The target is a blue (type 1) copper domain-containing protein from Hoyosella.

Target sequence: MAVGCGSESDATESAVVHDGDGPAIVQATNMEFSPHTIVIGVGDTVEWFFNDGPIEHNVVGVGDSAPQDFASPMVALDSWSYTFTEAGEYDYVCTIHPQKTGRVIVE

Starting antibody Fv, numbered sequentially along each chain: VH: DVQLKQSGPGLVQPSQSLSITCTVSGFSLSMYSVHWVRQSPGKGLEWLGVISANGKLRYNAAFISRLTISKDNSKSQVFFKMNSLQANDTGIYYCGRLLGTPDGTYWGQGTSVTVSS VL: DIQMTQTTSSLSASLGDRVTISCRASQDIDDYLNWYQQKPDGTVKLLIYYADNLASGVPSRFSGSGSGTDYSLTISNLEQEDIATYFCQQSEDFPLTFGGGTKLEIK

Structure prediction before any mutation:
């Protein structure tokens, strides 16, 4: 945590900041979500592209504060979008590949 | 909990159509794909196609001209129809959730299909 | 289409033995390789996914290995219930394809 002075998490150091007008993009490929952590603004949309061939994935929010509708179907070679309307940190997983995790930081 | 139950005729005349209904329980068709596979003495296991959670279809190119897969989410049913059956289409036809994951895969009981020569 | 080859169509082994079943892909499949067990009554069960991950409820005497084009299923300490046919299956690309199977018998 050399940047910005503090004991911030490693996820902050690896975060990718969304800076465009279109959806923030996460690729579901190579059995991972890339980037793992993305930073967006309130009201922004994230679009997951499931480009891992025939392998099916989903995106499901985890934790007590996760929105109930932050849950995609199982898909392959398709995309799914979710719009975040409240600031916070939103962890998610693929429910059938539990090591496949990600985070959306909404500022 | 998760079950896939198959129905449909087992004996088919040459050039006729095969129709199988796969009724699912313990999961929603709006959330999961259903795949179709057959097993035959001559060709072993062959993947035939898939209908995805959002209704998108993929077919094995070898079967695309004579195969139709569809579903009705509200009835929890997936429909399989294959036209122009010949003797080498004899085998056991399965529907299934083919996710290679800790939850495992779920296969229907199979529909034994005999095409008289 | 990616061809999956199991050159050994049948094996006989004794209780307690260690057996290895081989599977070869016609091209690199990046560990997108599953192993299935089909019991004599026709029921099919996933054993191994993503080359070397044990599926839920599968005994630890089953293991998967390999990479690239060459993959193996190993059964240690063979038991009577392991009488079955074993199939590999690739999920790197559509169409999904299966090996020809290896029938295991206990003598």
């Amino acid at each position: 945590m050399a940047v910005g002075c503090g004991s911030e998490s490693d996820a902050t150091e690896s975060a990718v900041v969304h800076d465009g007008d279109g959806p923030a993009i996460v690729q579901a490929t190579n059995m991972e979500f890339s980037p793992h952590t993305i930073v967006i603004g309130v009201g922004d949309t994230v679009e997951w592209f499931f480009n891992d061939g025939p392998i099916e994935h989903n995106v499901v929010g985890v934790g007590d504060s996760a929105p109930q509708d932050f849950a995609s179907p199982m898909v392959a070679l398709d995309s799914w979008s979710y719009t975040f309307t409240e600031a916070g940190e939103y962890d998610y997983v693929c429910t059938i590949h539990p090591q496949k995790t990600g985070r959306v930081i909404v500022e | 909990d998760v079950q896939l139950k198959q129905s449909g005729p087992g004996l088919v005349q040459p050039s006729q159509s095969l129709s199988i209904t796969c009724t699912v329980s313990g999961f929603s068709l709006s959330m999961y794909s259903v795949h179709w596979v057959r097993q035959s003495p001559g060709k072993g296991l062959e993947w035939l196609g898939v209908i995805s959670a959002n209704g998108k279809l993929r077919y094995n190119a070898a079967f695309i001209s004579r195969l139709t897969i569809s579903k009705d989410n509200s009835k929890s049913q997936v429909f399989f129809k294959m036209n122009s059956l010949q003797a080498n289409d004899t085998g056991i036809y399965y529907c299934g959730r083919l996710l290679g994951t800790p939850d495992g895969t779920y296969w229907g009981q199979g529909t034994s299909v005999t095409v008289s020569s | 289409d990616i061809q999956m080859t199991q050159t050994t169509s049948s094996l006989s082994a004794s209780l307690g033995d260690r057996v290895t079943i081989s599977c070869r892909a016609s091209q690199d499949i990046d560990d997108y390789l599953n192993w299935y067990q089909q019991k004599p009554d026709g029921t099919v069960k996933l054993l191994i996914y993503y080359a070397d991950n044990l599926a839920s409820g599968v005994p630890s005497r089953f293991s998967g290995s390999g990479s690239g084009t060459d993959y193996s299923l190993t059964i240690s300490n063979l038991e009577q219930e392991d009488i079955a046919t074993y199939f590999c299956q690739q999920s790197e690309d559509f169409p999904l394809t299966f090996g020809g199977g290896t029938k295991l018998e206990i003598k």

All structures and binding changes described here are computed predictions, not experimental observations.

## Design 1

In the starting antibody, the first baseline, heavy-chain K56 forms a salt bridge with target D78, while light-chain Y32 rests on target M31 and I55 and hydrogen-bonds to target D52. Could heavy-chain K56G with light-chain Y32F strengthen binding?

No, predicted binding falls, and neither replacement is kept. Glycine makes no lasting contact, and phenylalanine retains only target I55. Both links to target aspartates are gone, and either loss could contribute.

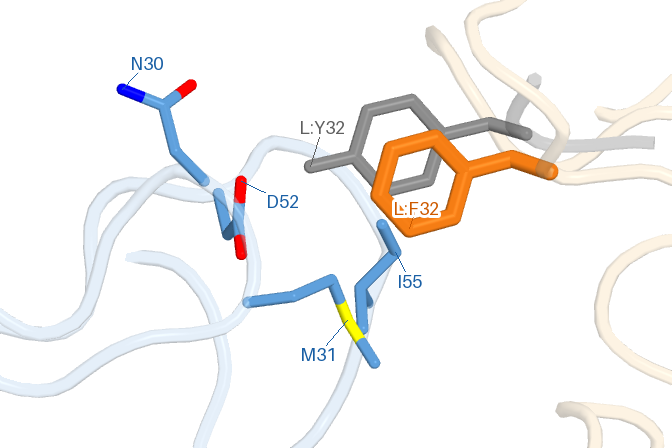
Light-chain Y32F, with the old side chain gray, the new one orange, and target N30, M31, D52 and I55 blue. The close-ups each come from a single predicted structure, whose polar contacts are dashed; the text counts only contacts that most of the models share.

## Design 2

Heavy-chain L99 lies against target E56, M74 and I96, and light-chain Y32 meets target M31, D52 and I55. Does heavy-chain L99R with light-chain Y32S raise binding?

It does not; the model predicts a drop, so the baseline stands. Arginine only grazes target I96 and H97, and serine hardly reaches target I55. A charged group may suit the leucine's largely nonpolar site poorly, and serine probably lacks the bulk to replace a ring.

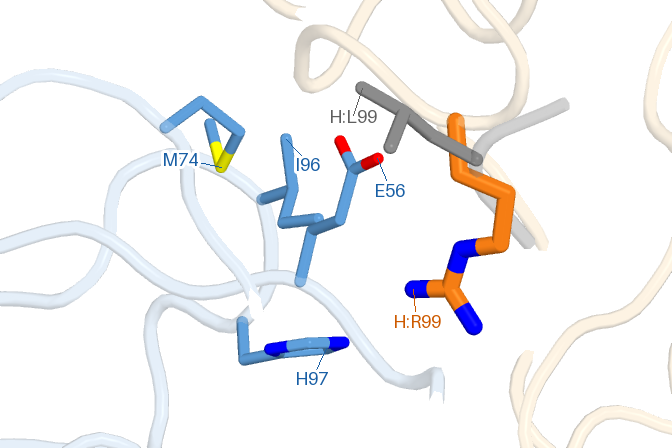
Heavy-chain L99R with target E56, M74, I96 and H97.

## Design 3

Heavy-chain Y32 rests on target M74, and heavy-chain R58 brushes target L77. Are heavy-chain Y32R and R58M together favourable for binding?

No, the prediction is strongly unfavourable, and both are discarded. The model finds no reliable placement for the antibody, so contacts cannot explain the result. Losing an aromatic partner for the target's methionine is one possible cause.

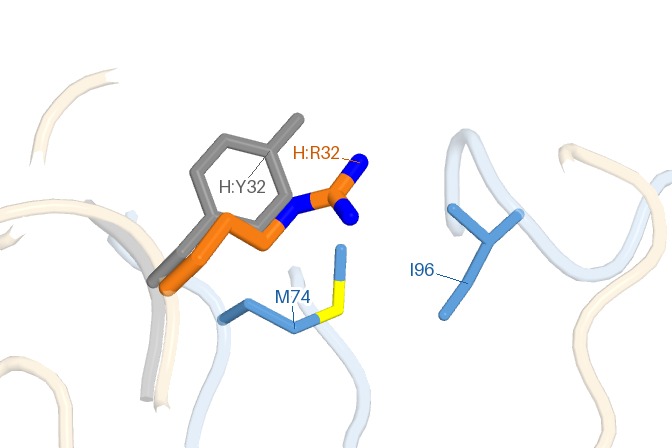
Heavy-chain Y32R with target M74 and I96.

## Design 4

Heavy-chain Y32 sits on target M74, and heavy-chain K56 pairs with target D78. Is binding worse or better with heavy-chain Y32F and K56N?

Worse, by prediction, so the baseline is unchanged. Phenylalanine still lies against target M74, but the neutral asparagine only skims target D78. The missing salt bridge is the more visible explanation, although the tyrosine's hydroxyl may also matter.

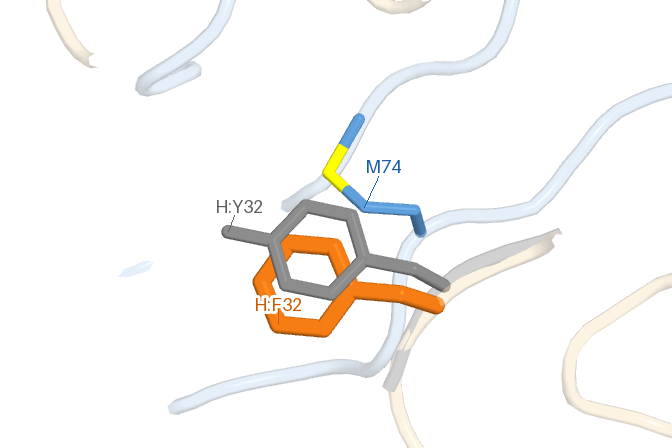
Heavy-chain Y32F beside target M74.

## Design 5

Heavy-chain S30 lightly touches target P73, and light-chain L96 presses against target P54. Is binding preserved, improved or reduced following heavy-chain S30A and light-chain L96D?

Predicted binding is roughly preserved, and without a gain the pair is not adopted. Alanine keeps the faint touch on target P73, aspartate only grazes target P54, and heavy-chain T101 loses target H97. These contacts seem to contribute little, unless the two replacements offset each other.

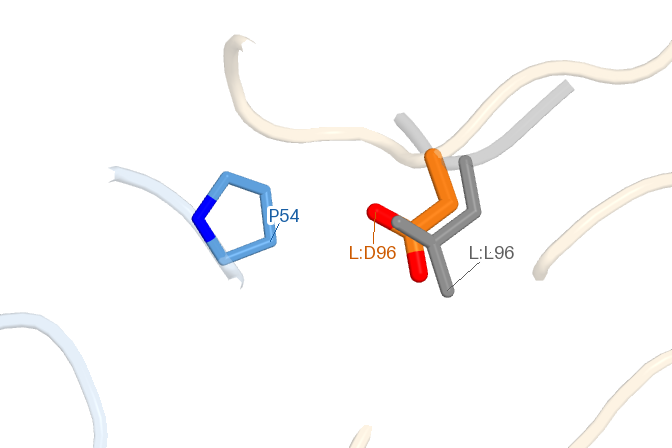
Light-chain L96D beside target P54.

## Design 6

Heavy-chain R58 just reaches target L77, while heavy-chain P102 has no consistent partner. Could heavy-chain R58H and P102T boost affinity?

No, affinity is expected to fall, and the baseline stays. Histidine makes no stable contact. Threonine hydrogen-bonds to the backbone of target T95 and leans on target I96, and light-chain Y49 also gains contacts. However, heavy-chain L99 loses target M74, and heavy-chain K56 no longer packs against target D78. The gains may come at the expense of more useful contacts.

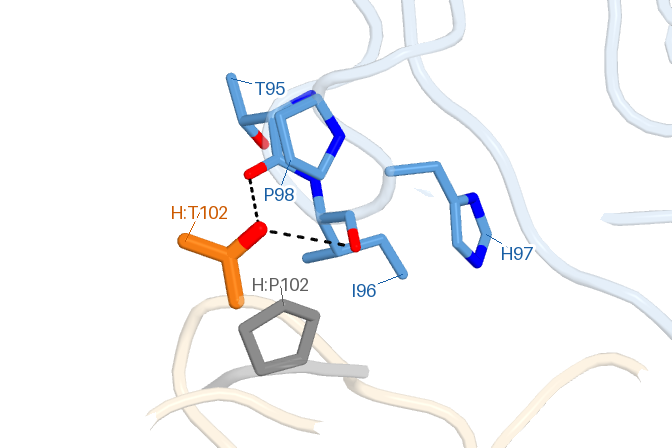
Heavy-chain P102T with target T95, I96, H97 and P98.

## Design 7

Heavy-chain L99 spans target E56, M74 and I96, while its neighbour G100 makes no regular contact. Do heavy-chain L99W and G100S raise binding?

They do not; computed binding is lower, and both are dropped. Tryptophan lies against target I55 and E56, giving up M74 and I96, and serine only brushes target I96. The large ring probably cannot fit where leucine does, though replacing glycine could also restrict the loop.

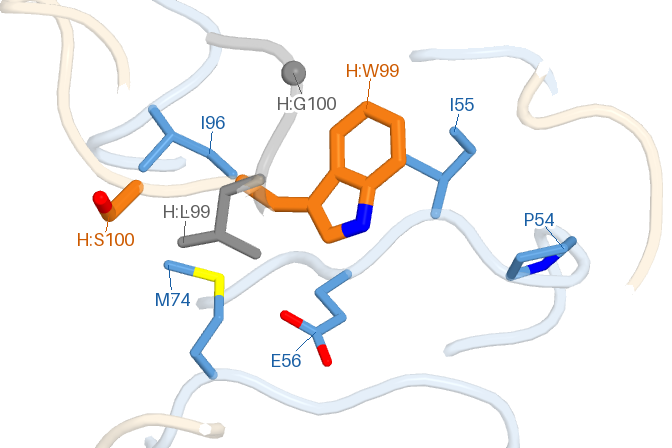
Heavy-chain L99W and G100S with target P54, I55, E56, M74 and I96.

## Design 8

Heavy-chain Y32 contacts target M74, and light-chain D93 skims target P54. Is heavy-chain Y32L with light-chain D93G a favourable change?

No, it is predicted to be very unfavourable and is not kept. The modelled complex is too uncertain to show new contacts. Leucine may be a poor substitute for a flat ring, or glycine may loosen the light-chain loop.

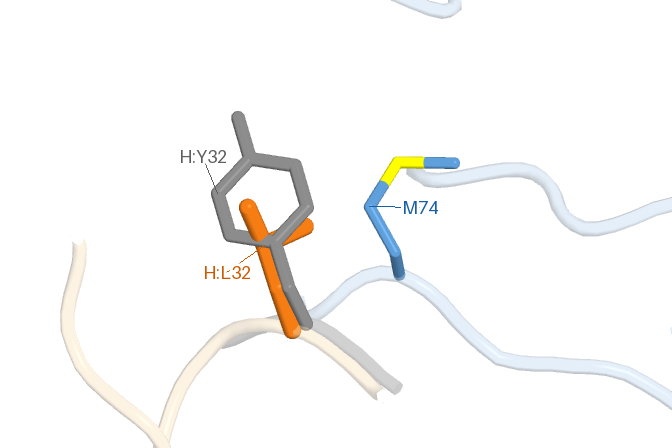
Heavy-chain Y32L laid onto the baseline's pose, beside target M74.

## Design 9

Heavy-chain S33 hydrogen-bonds to target E56, and heavy-chain L99 touches target E56, M74 and I96. Is binding worse or better with heavy-chain S33E and L99M?

Much worse in the prediction, so the baseline holds. No dependable bound arrangement emerges. Placing a glutamate beside target E56 plausibly turns a hydrogen bond into repulsion between negative charges, but the methionine's share cannot be separated out.

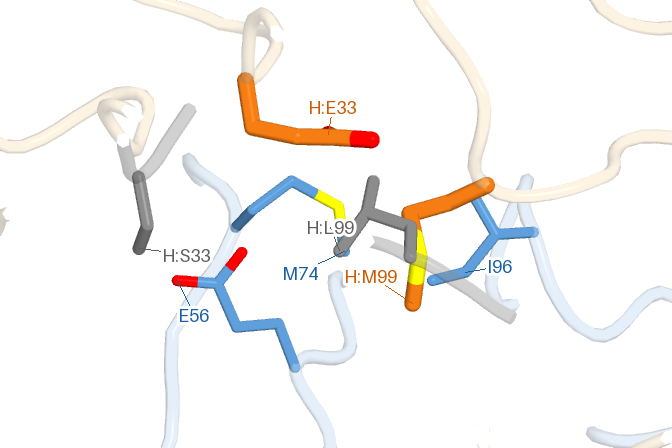
Heavy-chain L99M and S33E with target E56, M74 and I96.

## Design 10

Heavy-chain K56 bridges to target D78, and light-chain F94 lies across target P54 and L77. Is binding preserved, improved or reduced following heavy-chain K56R and light-chain F94L?

Predicted binding is sharply reduced, and the pair is set aside. There is no trustworthy structure to inspect. Arginine keeps the charge and leucine stays hydrophobic, which suggests that shape matters at one or both positions.

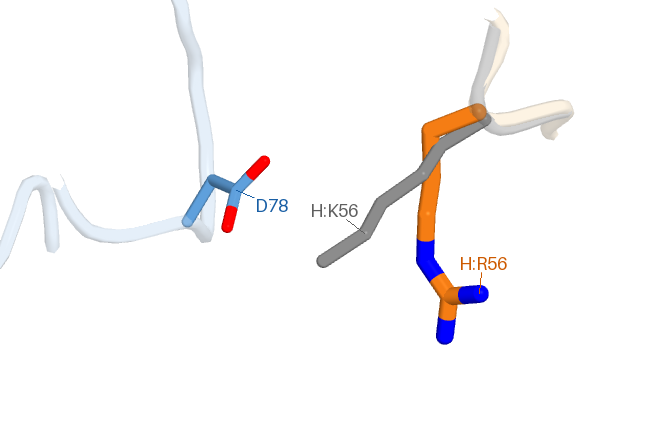
Heavy-chain K56R laid onto the baseline's pose, beside target D78.

## Design 11

Heavy-chain M31 rests on target P73 and shares a backbone hydrogen bond with target M74, while heavy-chain P102 has no lasting contact. Could heavy-chain M31V and P102V boost binding?

No, modelled binding weakens, and neither is retained. Heavy-chain V31 keeps the hydrogen bond but loses target P73. Heavy-chain V102 meets target I96 and P98, forming a backbone hydrogen bond with the former, yet heavy-chain L99 loses target E56 and M74. As in design 6, removing the proline may reshape the loop that positions this leucine.

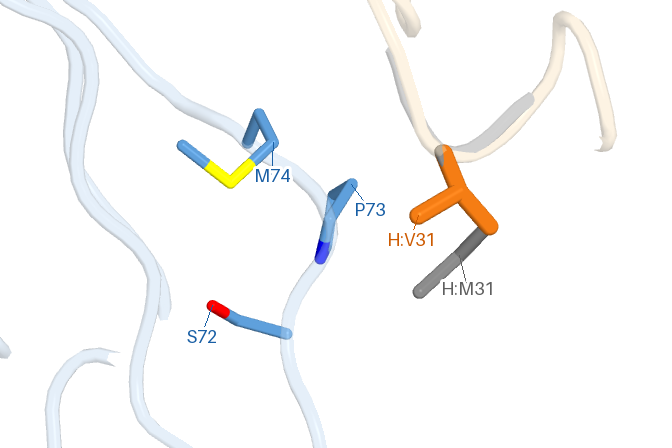
Heavy-chain M31V with target S72, P73 and M74.

## Design 12

Heavy-chain S52 has no consistent target contact, and heavy-chain N54 hydrogen-bonds to target D78. Do heavy-chain S52W and N54K raise binding?

They do, by prediction, and this design becomes the baseline. Tryptophan lies against target E56 and A76 and hydrogen-bonds to that glutamate. The new lysine runs along target V75 and D78, forms a salt bridge with the aspartate, and hydrogen-bonds to the backbone of target S79. Heavy-chain K56 gives up target D78 and bonds to the backbone of target L77 instead.

Both larger side chains offer nonpolar surface plus a hydrogen-bond donor, which probably suits this mixed acidic and hydrophobic patch. Neither can be credited alone.

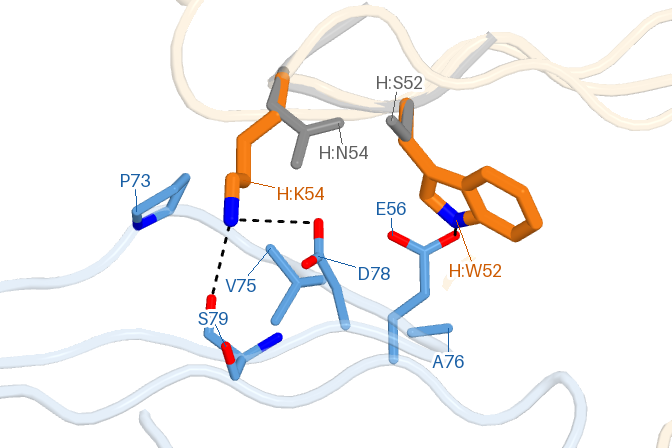
Heavy-chain N54K and S52W with target E56, P73, V75, A76, D78 and S79.

## Design 13

In the new baseline, heavy-chain Y32 still rests on target M74, and light-chain D93 grazes target P54. Is heavy-chain Y32W with light-chain D93S favourable?

No, the computed effect is strongly unfavourable, and both are dropped. Serine keeps the slight contact. Tryptophan reaches target M74 and I96, while heavy-chain L99 loses target I96, so the larger ring may crowd the leucine. Light-chain D93 could also matter indirectly, since both designs that replace it fare very poorly.

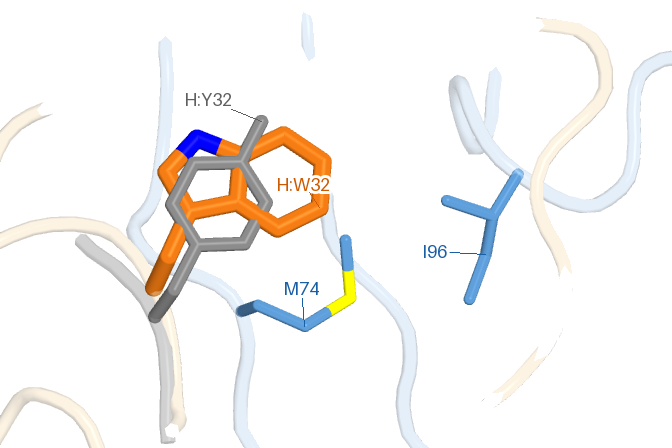
Heavy-chain Y32W with target M74 and I96.

## Design 14

Heavy-chain S30 brushes target P73, and heavy-chain K56 now bonds to the backbone of target L77. Is binding worse or better with heavy-chain S30G and K56R?

Worse, the model predicts, so the baseline remains design 12. Glycine still brushes target P73, and arginine hydrogen-bonds to the backbones of target A76 and L77. The contacts do not explain the decline, and an added hydrogen bond is evidently no guarantee of a better design.

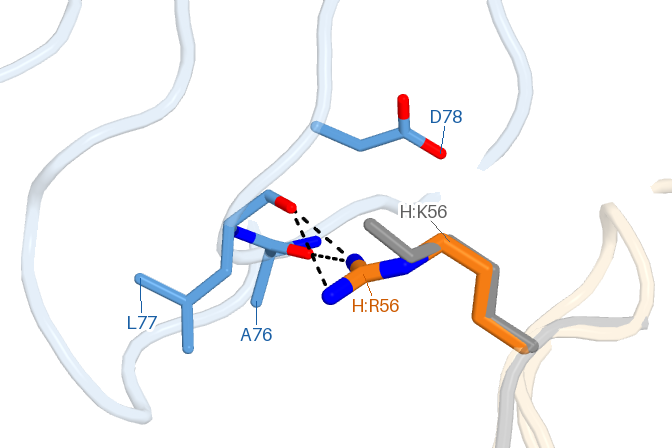
Heavy-chain K56R with target A76, L77 and D78.

## Design 15

Light-chain S91 lightly touches target P54 and I55, and light-chain E92 skims target P54. Is binding preserved, improved or reduced following light-chain S91E and E92D?

Predicted binding is improved, and both replacements join the baseline. Glutamate settles against target I55, while aspartate stays in marginal contact with target P54. No new salt bridge appears, so the gain may reflect the glutamate's longer reach more than its charge, though the two replacements are not tested separately.

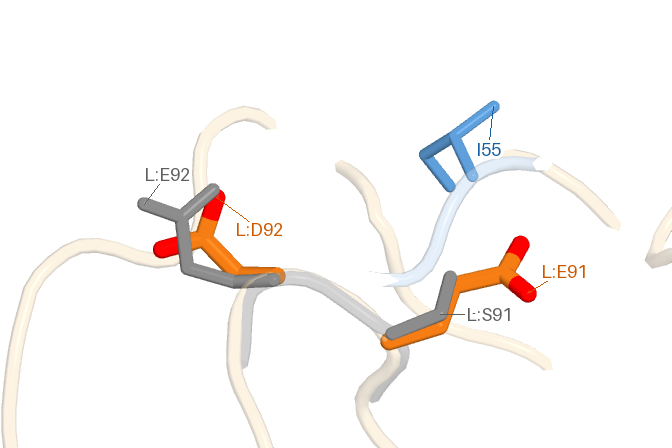
Light-chain S91E and E92D beside target I55.

## Design 16

Heavy-chain L99 contacts target E56, M74 and I96, and light-chain Y32 now rests only on target I55. Could heavy-chain L99K with light-chain Y32F increase affinity?

No, lower affinity is predicted, and the baseline stays. Phenylalanine touches target M31 and I55, but lysine keeps only target E56. Losing the leucine's hydrophobic contacts is the likelier cause, and the lysine forms no salt bridge to compensate.

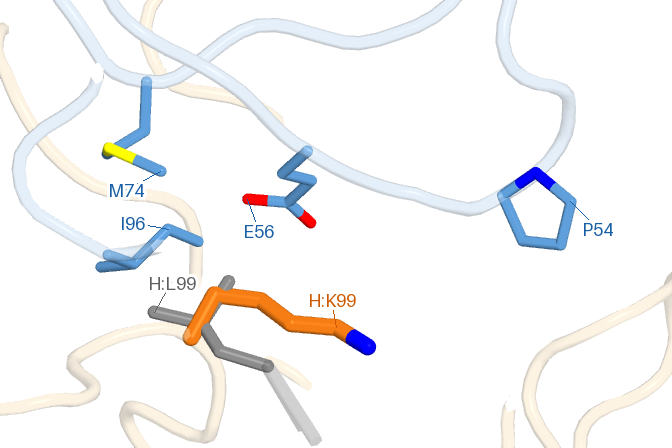
Heavy-chain L99K with target P54, E56, M74 and I96.

## Design 17

Heavy-chain T101 leans on target I96, and light-chain Y32 on target I55. Does heavy-chain T101K with light-chain Y32S raise binding?

It does not; predicted binding falls steeply, and neither is kept. Lysine still meets target I96, but heavy-chain L99 loses that residue, and serine scarcely reaches target I55. Poorer packing around both target isoleucines may account for the drop.

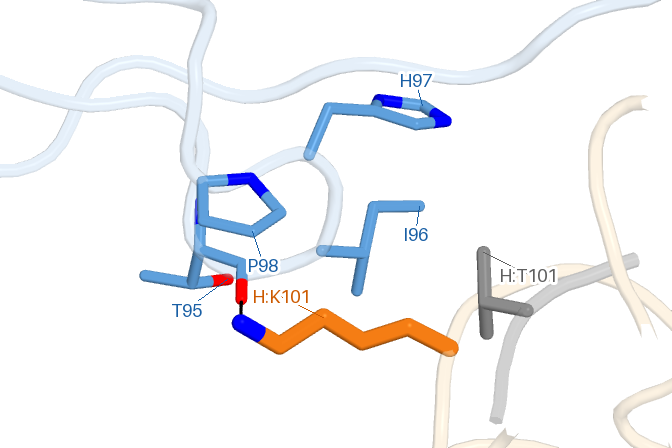
Heavy-chain T101K with target T95, I96, H97 and P98.

## What the target wants from a binder

The best is design 15, which carries heavy-chain S52W and N54K with light-chain S91E and E92D. It is predicted to bind far better than the starting antibody, and its interface is modelled with confidence.

Final sequence: VH: DVQLKQSGPGLVQPSQSLSITCTVSGFSLSMYSVHWVRQSPGKGLEWLGVIWAKGKLRYNAAFISRLTISKDNSKSQVFFKMNSLQANDTGIYYCGRLLGTPDGTYWGQGTSVTVSS VL: DIQMTQTTSSLSASLGDRVTISCRASQDIDDYLNWYQQKPDGTVKLLIYYADNLASGVPSRFSGSGSGTDYSLTISNLEQEDIATYFCQQEDDFPLTFGGGTKLEIK

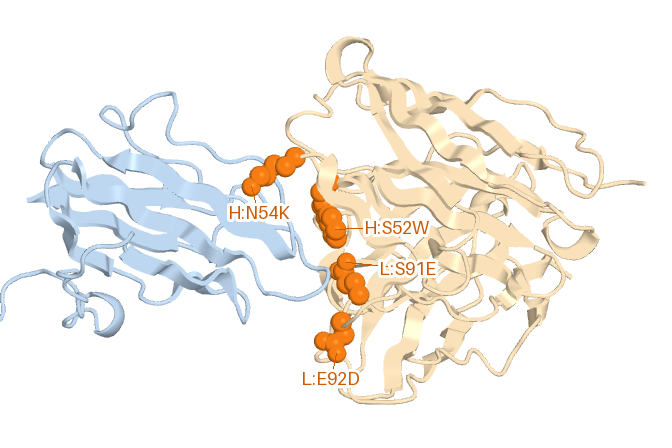
The whole final complex, with the target pale blue, the binder pale orange, and side chains that differ from the start as orange spheres.

The predictions favour hydrogen-bond donors around target E56, supplied by heavy-chain S33, H35 and W52, and a positive side chain at target D78, supplied by heavy-chain K54. Nearby, heavy-chain K56 holds the backbone of target L77, and no design that replaces this lysine improves.

They also favour closely fitted nonpolar contacts: leucine at heavy-chain 99 against target M74 and I96, tyrosine at heavy-chain 32 on target M74, heavy-chain M31 on target P73, and the compact heavy-chain T101 on target I96. On the light chain, the ring of Y32 and the long side chain of E91 cover target I55, while aromatic light-chain F94 spans target P54 and L77.

The predictions argue against an acidic residue beside target E56, a charged or bulky residue at heavy-chain 99, replacing the tyrosine at position 32 of either chain, and gaining contacts at heavy-chain 102 at the cost of those made by heavy-chain L99. Because every design changes two residues at once, these preferences for single positions remain inferences.